Side-chain replacements in a nanobody against a Sphingomonadales pyrimidine 5'-nucleotidase

The nanobody covers a mostly helical surface of pyrimidine 5'-nucleotidase from Sphingomonadales, where leucines, tyrosines and histidines lie among acidic and other polar side chains. All structures and outcomes here come from computer prediction, not from measurement.

Target sequence: MNPALHQIDNWIFDLDNTLYPVSSGIHRQMDDRIRGFVARTLHLTNDEAHQVQKDYFKQYGTTLSGLMALHGTDPFEYLADVHDFPLGSIDPAPDLAAHLNALPGRKIIFTNADAPYAGRVLDRLGLTGIFEQIVDIHCLSYTPKPAQSAYDTLLAQTGVDPARSIFFEDMARNLLPAKTMGMRTVWIDSGWHESRWGHDGGDDDAFSHVDYRTDSLAGWLENAIETLKISAQ

Starting nanobody: EVQLVESGGGLVQAGGSLRLFCAASGFTVSETTVAWLRQAPGKRREWVALIPNSGYITYAKSVKDRFTISRDNAKNTVSLQMNSLKPEDTAIYFCAKIEAVGGLIETSWGQGTQVTVSS

Here is the predicted structure of the unmutated complex.
Amino acid sequence: MNPALHQIDNWIFDLDNTLYPVSSGIHRQMDDRIRGFVARTLHLTNDEAHQVQKDYFKQYGTTLSGLMALHGTDPFEYLADVHDFPLGSIDPAPDLAAHLNALPGRKIIFTNADAPYAGRVLDRLGLTGIFEQIVDIHCLSYTPKPAQSAYDTLLAQTGVDPARSIFFEDMARNLLPAKTMGMRTVWIDSGWHESRWGHDGGDDDAFSHVDYRTDSLAGWLENAIETLKISAQ
Amino acid sequence: EVQLVESGGGLVQAGGSLRLFCAASGFTVSETTVAWLRQAPGKRREWVALIPNSGYITYAKSVKDRFTISRDNAKNTVSLQMNSLKPEDTAIYFCAKIEAVGGLIETSWGQGTQVTVSS
């Protein structure tokens, strides 16, 4: 841990279930909106729409990607609809804000969501102005993490050197391409089934592409900042 | 080599019926997602009906309850039964194989078959 942190110029964060905890329940609200959108646009029952939502997520990386590829869905219409829910279940995060402000270097959002929704989440958390850039699903041309092209776009859009970068993600599968290109990887492990998708085995030692594991982003960053202070002396 | 060959198009009066066929080679229709799409003059190609390898058949709103997509595994074909045809259904109809490969969407197209619905 210690030697790698002094080399980090770029702190790259997923948005959903990473900057705020899974326990906020945002994913349930979003899943309900997505199911409703699928049911309306594909003329399915709620149960059928739920299954399509899950199938497309697994096969195409996101439900949106499947809807676009198979049905020609307008991504702006989809994103505006499925993100249209209140964020009151997210608590402000002043400790996280303080830790992020103390980090040296660039802070970047890398999300499968869109920038307007990311802005609302950052405002709710008290993180407005902390991140210099948001690389969102529109920037990714709707090819989401963990597809390699998403990470190629991240590099092209931001100019980060992977060897000097660290990536924080709640979905273990999304850390693998980042690790392969030379980034440090931090898994925000909540125990939620979906965060482990593609790596189901229950054995944390089997996640060799994960350099660090935590259930608390703020706690991990607090320790990282203290490490950086000690090494600077 | 993956190939899709559409047939069964033609001229039909409004209210009539046609059945389109998509003959597939180089892949098995029961193991992949196959769709029918159409392109009217001057318009974008649009999704019409989709039959996945597993899961639910889906239809565009404009054709739901009039069109039926089906699969014949023994003949390795996908068909589209089109009933109660309207002049708005006039288009070139394409059969497509759609799959995700390494996180990218790959689509293989047939050459298309013309459907013309006269009033």

Residues are numbered sequentially along each chain, not by an antibody scheme. At the start, the binder's CDR2 and nearby framework rest on target residues that include Leu42, His43, Glu48, Gln51 and His71, while CDR3 lies against target Tyr60, Ala69 and Leu70. Each step makes one or more replacements in the reference, meaning the best design so far, and is compared with it.

1. What does T33W do in CDR1, where the binder's Thr33 only grazes target Tyr60 and Leu70? Result: It is predicted to weaken binding, and Thr33 stays. The model cannot place the variant with confidence, so its contacts are unknown. Tryptophan may simply need more room than this site offers.

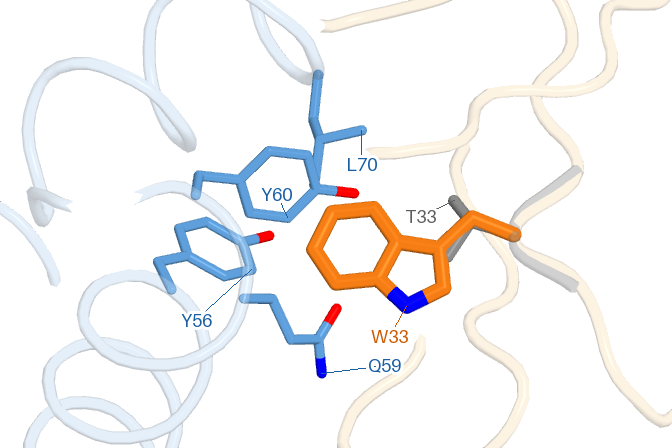
T33W is laid onto the earlier design's pose, with the old side chain in gray, the new one in orange and target Tyr56, Gln59, Tyr60 and Leu70 in blue. Each close-up shows one of several predicted models, with close polar atoms joined by dashes; only those that persist from model to model count as bonds in the text.

2. The binder's Tyr56, in CDR2, rests against target Glu48 and Gln51. How does Y56R fare? Result: It ranks worse and is set aside. Arginine could in principle pair with the glutamate, but no reliable structure emerges to support that. A flexible, charged side chain may suit this helix face less well than a neutral one.

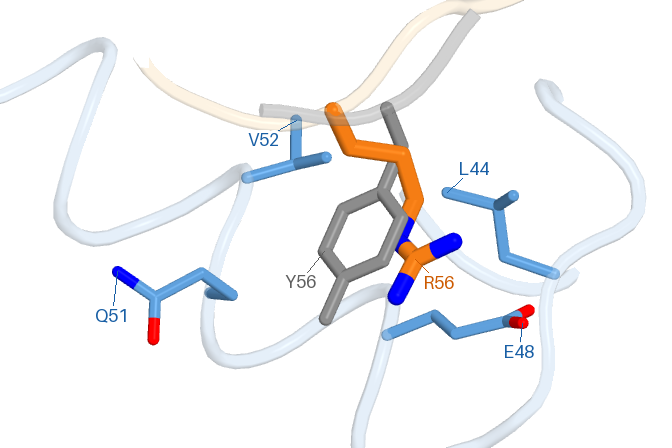
Y56R is shown with target Leu44, Glu48, Gln51 and Val52.

3. What follows from A100V in CDR3, where the binder's Ala100 sits against target Tyr60? Result: A predicted loss, so alanine remains. The variant's placement is uncertain, but a plausible reading is that a methyl group fits against the tyrosine while branched valine crowds it.

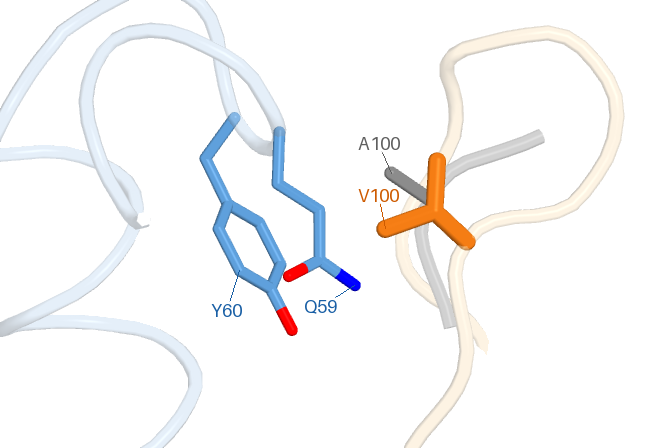
A100V is shown beside target Gln59 and Tyr60.

4. The binder's Tyr59 in CDR2 brushes target His43, and its Leu104 in CDR3 just reaches target Thr143 and Ser149. What is the effect of Y59R+L104F? Result: The pair comes out behind in the prediction, and neither replacement is kept. There is no dependable complex to inspect, and the loss cannot be assigned to either change alone.

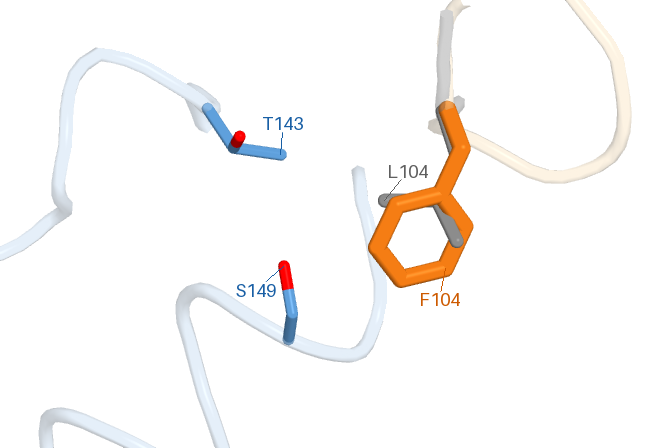
L104F is laid onto the earlier design's pose near target Thr143 and Ser149.

5. How does I98M compare, given that the binder's Ile98 in CDR3 leans on target Leu70? Result: The variant is less likely to bind, by the model, and Ile98 stays. Its contacts cannot be read with confidence. Both side chains are hydrophobic, so the stiffer, branched shape of isoleucine may be what suits the target leucine.

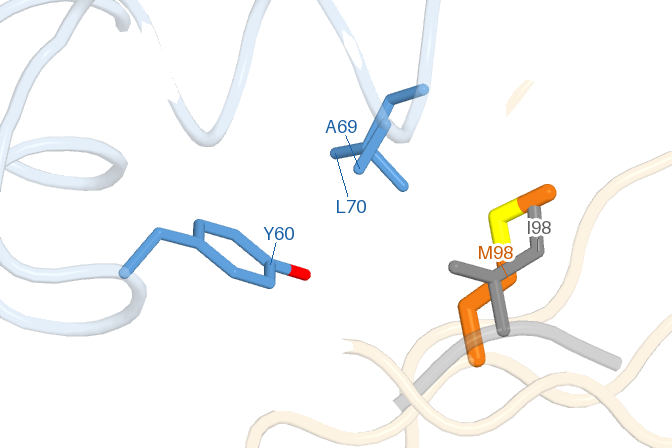
I98M is shown with target Tyr60, Ala69 and Leu70.

6. The binder's Ile105, also in CDR3, lies against target Tyr60 and Ala69. What does I105R bring? Result: It ranks worse, leaving the starting design as the reference. The model finds no convincing arrangement for the complex. An aromatic ring and a methyl group probably offer too little compensation for partly burying a charge.

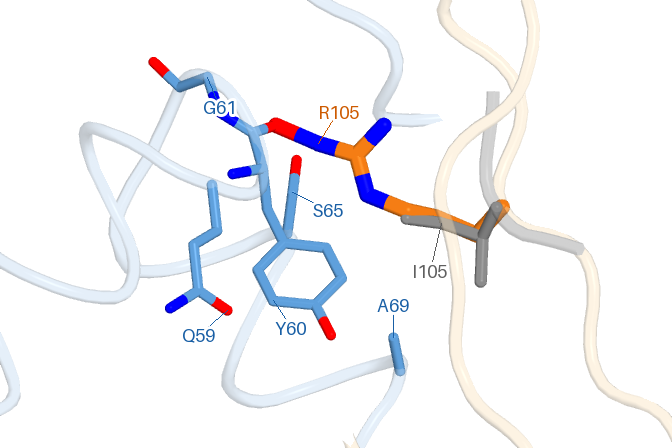
I105R is shown among target Gln59, Tyr60, Gly61, Ser65 and Ala69.

7. What happens with L104E, where the binder's Leu104 makes only glancing contact with target Thr143 and Ser149? Result: It is predicted to strengthen binding, and the variant becomes the reference. Glu104 forms a hydrogen bond to target Ser149. This polar patch likely suits a carboxylate, which can accept hydrogen bonds as a leucine side chain cannot.

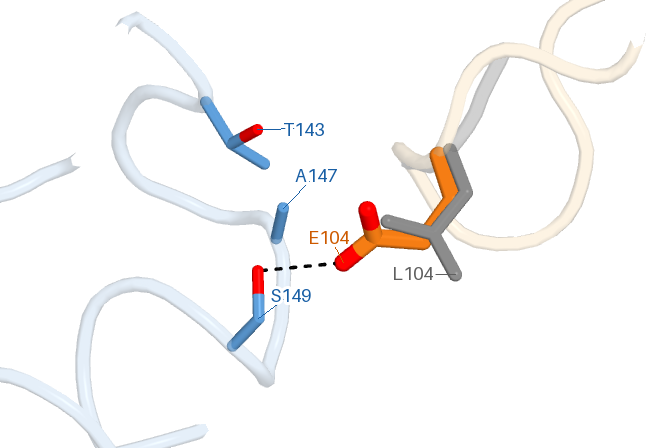
L104E is shown with target Thr143, Ala147 and Ser149.

8. What does Y56E do, replacing the binder tyrosine that lies on target Glu48 and Gln51? Result: A large predicted loss, and the tyrosine stays. No trustworthy structure is available. Repulsion from target Glu48 may contribute, but since arginine also ranks worse, the site may disfavor charge of either sign.

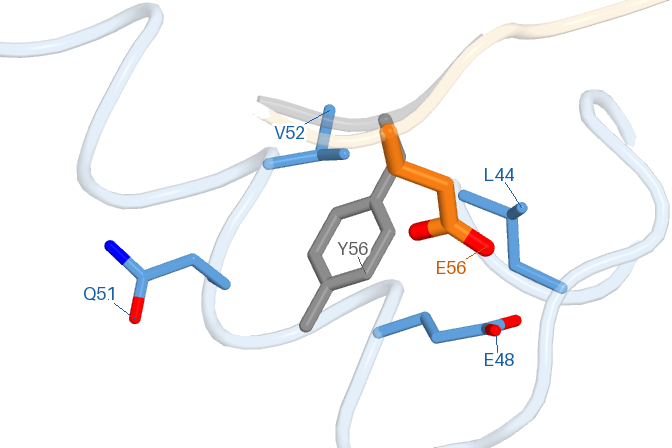
Y56E is laid onto the earlier design's pose beside target Leu44, Glu48, Gln51 and Val52.

9. The binder's Ala100 touches target Tyr60, and its Glu104 hydrogen-bonds to target Ser149. How does A100P+E104A fare? Result: It comes out far behind in the prediction, with no clear binding mode, and is dropped. Alanine cannot make the glutamate's hydrogen bond, and proline may distort CDR3, but this step does not separate the two effects.

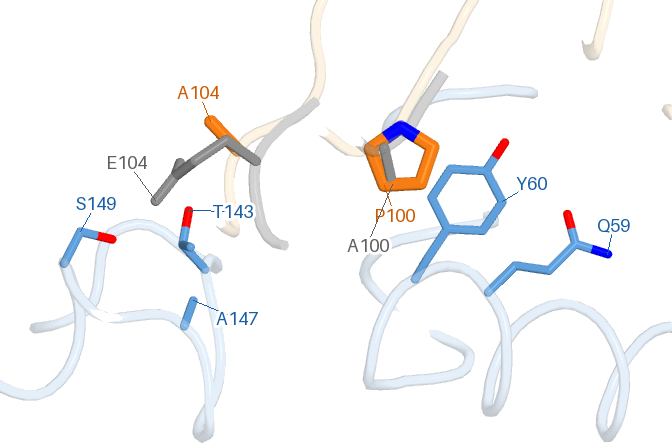
A100P+E104A is shown with target Gln59, Tyr60, Thr143, Ala147 and Ser149.

10. In the current reference, the binder's Thr58 in CDR2 contacts target Leu44 and His71. What comes of T58I? Result: A predicted gain, carried forward alongside Glu104. Ile58 rests on target Leu42 and His71. Elsewhere, binder Leu50 picks up contact with target His71, binder Ile98 with target Ala69, and binder Glu104 with target Ala147. Trading a hydroxyl for hydrocarbon probably suits this leucine-lined patch.

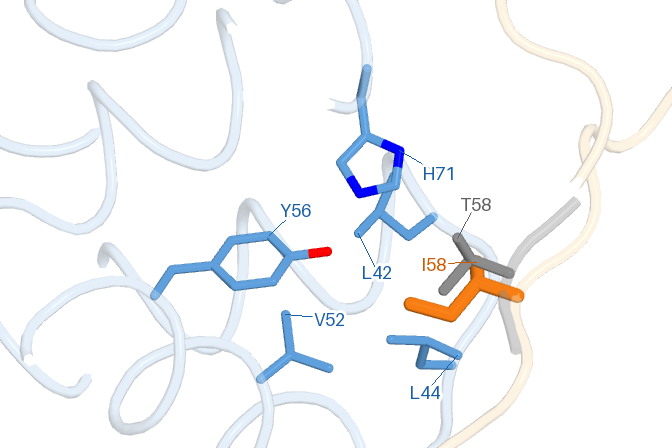
T58I is shown with target Leu42, Leu44, Val52, Tyr56 and His71.

11. What does A100I do where the binder's Ala100 meets target Tyr60? Result: It ranks far worse, and alanine is retained. Although the model gives no firm placement, the outcome agrees with the valine variant in suggesting that there is little space beside the target ring.

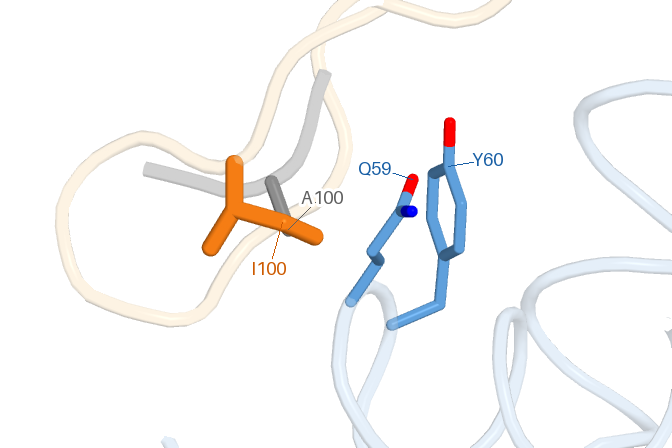
A100I is shown next to target Gln59 and Tyr60.

12. The binder's Glu104 now touches target Ala147 and hydrogen-bonds to both the side chain and the backbone of target Ser149. What is the effect of E104F? Result: It is predicted to weaken binding greatly, so Glu104 stays. The variant's contacts are unresolved, but a phenyl ring cannot replace those hydrogen bonds, and its bulk may fit the polar patch poorly.

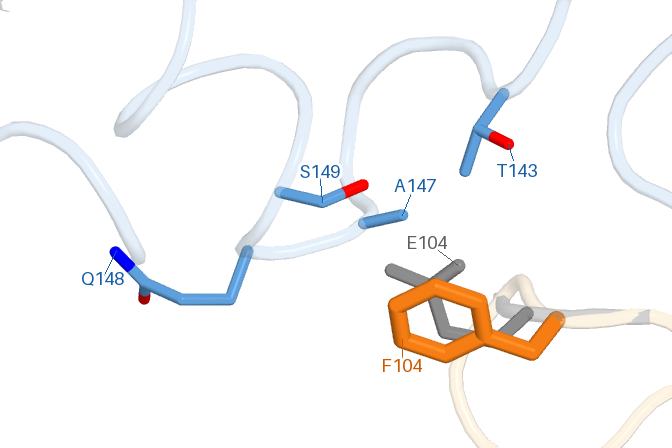
E104F is shown with target Thr143, Ala147, Gln148 and Ser149.

13. How does I58V compare, shortening the binder side chain that lies against target Leu42 and His71? Result: The ranking is essentially unchanged, and the reference keeps Ile58. Val58 holds on to target His71 but no longer packs against Leu42. A branched nonpolar side chain seems sufficient here, with the extra reach adding little.

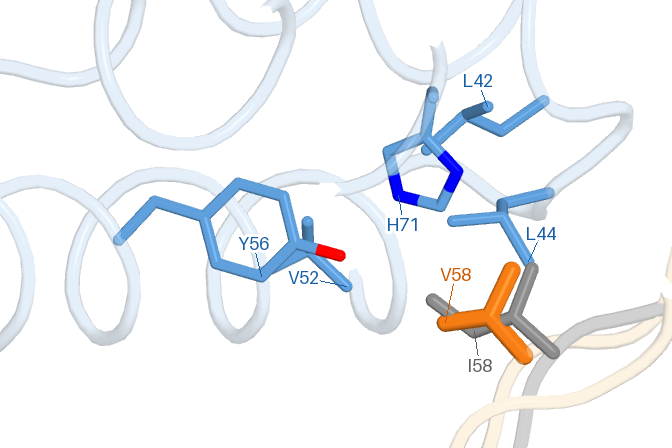
I58V is shown with target Leu42, Leu44, Val52, Tyr56 and His71.

14. In CDR2, the binder's Asn53 skims target Gln59, and its Tyr56 rests on target Glu48 and Gln51. What does N53G+Y56T do? Result: It comes out about level in the prediction and is not adopted. Gly53 has no lasting contact with the target, Thr56 touches target Glu48, and binder Ile98 loses its contact with target Ala69. At least alongside Gly53, binder position 56 appears to manage with a small neutral residue in place of a ring.

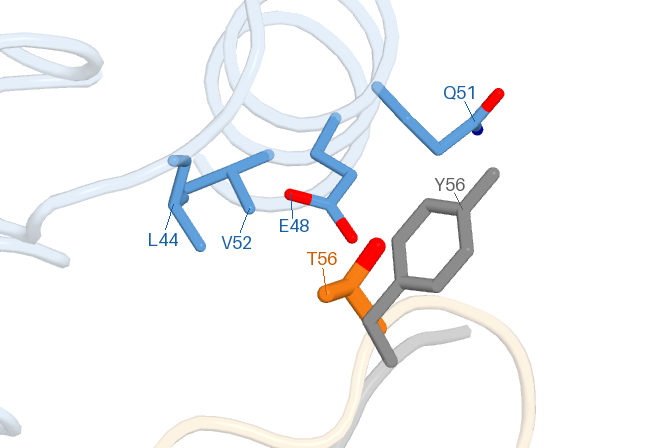
Y56T is shown with target Leu44, Glu48, Gln51 and Val52.

15. The binder's Pro52 in CDR2 makes no consistent contact with the target, while its Ile58 sits on target Leu42 and His71. What follows from P52L+I58V? Result: The pair ranks better, and both replacements enter the reference. Leu52 lies against target Asp55 and Tyr56, while Val58 only brushes target Val52, Tyr56 and His71. New hydrogen bonds join binder Thr33 to target Gln59 and binder Ser54 to target Asp55, although binder Leu50 loses target His71 and binder Ile98 loses target Ala69. Because I58V alone is neutral, P52L is the likely source of the gain, perhaps by filling unused space and letting the loop settle differently.

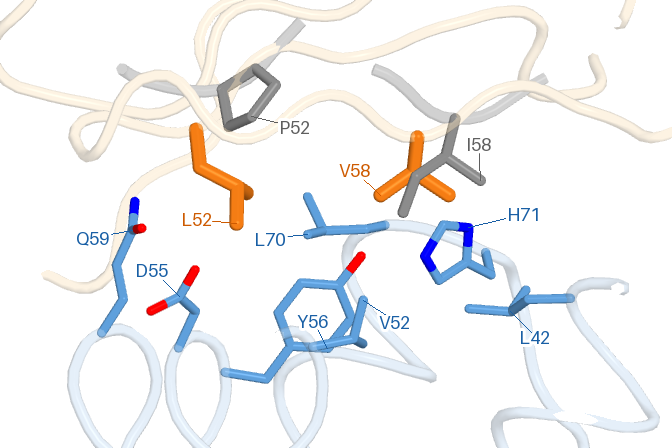
P52L+I58V is shown with target Leu42, Val52, Asp55, Tyr56, Gln59, Leu70 and His71.

16. What does T33W do in this reference, where the binder's Thr33 hydrogen-bonds to target Gln59 and Tyr60? Result: The variant is far less likely to bind, by the model, and Thr33 stays. Again it cannot be placed reliably. Tryptophan loses in both backgrounds, which points to crowding, and here it also removes a hydroxyl that probably serves those hydrogen bonds.

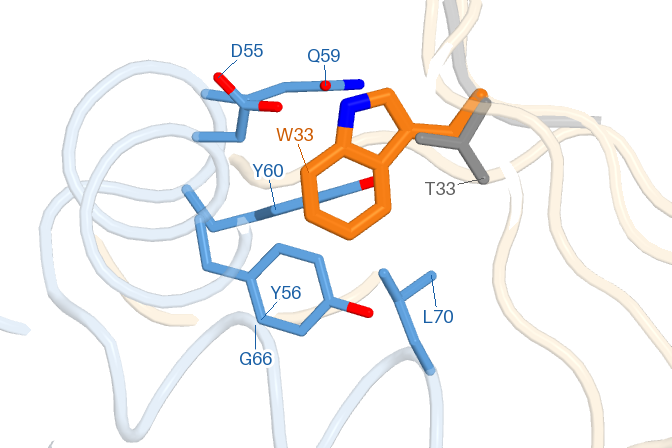
T33W is laid onto the earlier design's pose among target Asp55, Tyr56, Gln59, Tyr60, Gly66 and Leu70.

The best design overall is the one from step 15. It differs from the start by P52L+T58V+L104E, ranks far better, and has a confidently predicted interface.

Final nanobody: EVQLVESGGGLVQAGGSLRLFCAASGFTVSETTVAWLRQAPGKRREWVALILNSGYIVYAKSVKDRFTISRDNAKNTVSLQMNSLKPEDTAIYFCAKIEAVGGEIETSWGQGTQVTVSS

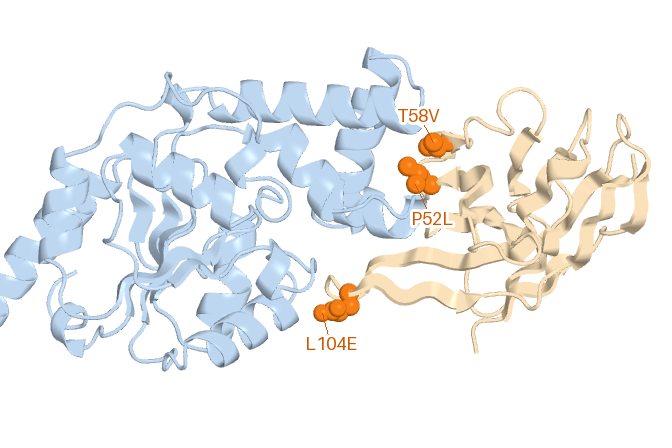
The whole final complex is shown with the target in pale blue, the binder in pale orange and the side chains that differ from the start as orange spheres.

What does this target want from a binder? Around target Tyr60, Ala69 and Leu70, the predictions favor closely fitted nonpolar side chains: isoleucine at binder positions 98 and 105, and a small alanine at 100. They also favor leucine at binder position 52, against target Asp55 and Tyr56, and isoleucine or valine at 58. Binder Trp47, Leu50 and Lys61 contact target His71, Leu70 and His43 respectively, though no step tests them.

Among polar contacts, the predictions favor a small threonine at binder position 33, facing target Gln59 and Tyr60, and glutamate at 104, facing target Ser149. Binder Ser54, also untested, adds a hydrogen bond to target Asp55. Binder Tyr56 ends up against target Gln51 and Val52, and this position appears best left uncharged.

The binder replacements that the predictions disfavor are tryptophan at 33, arginine or glutamate at 56, methionine at 98, larger branched residues at 100, phenylalanine at 104 and arginine at 105.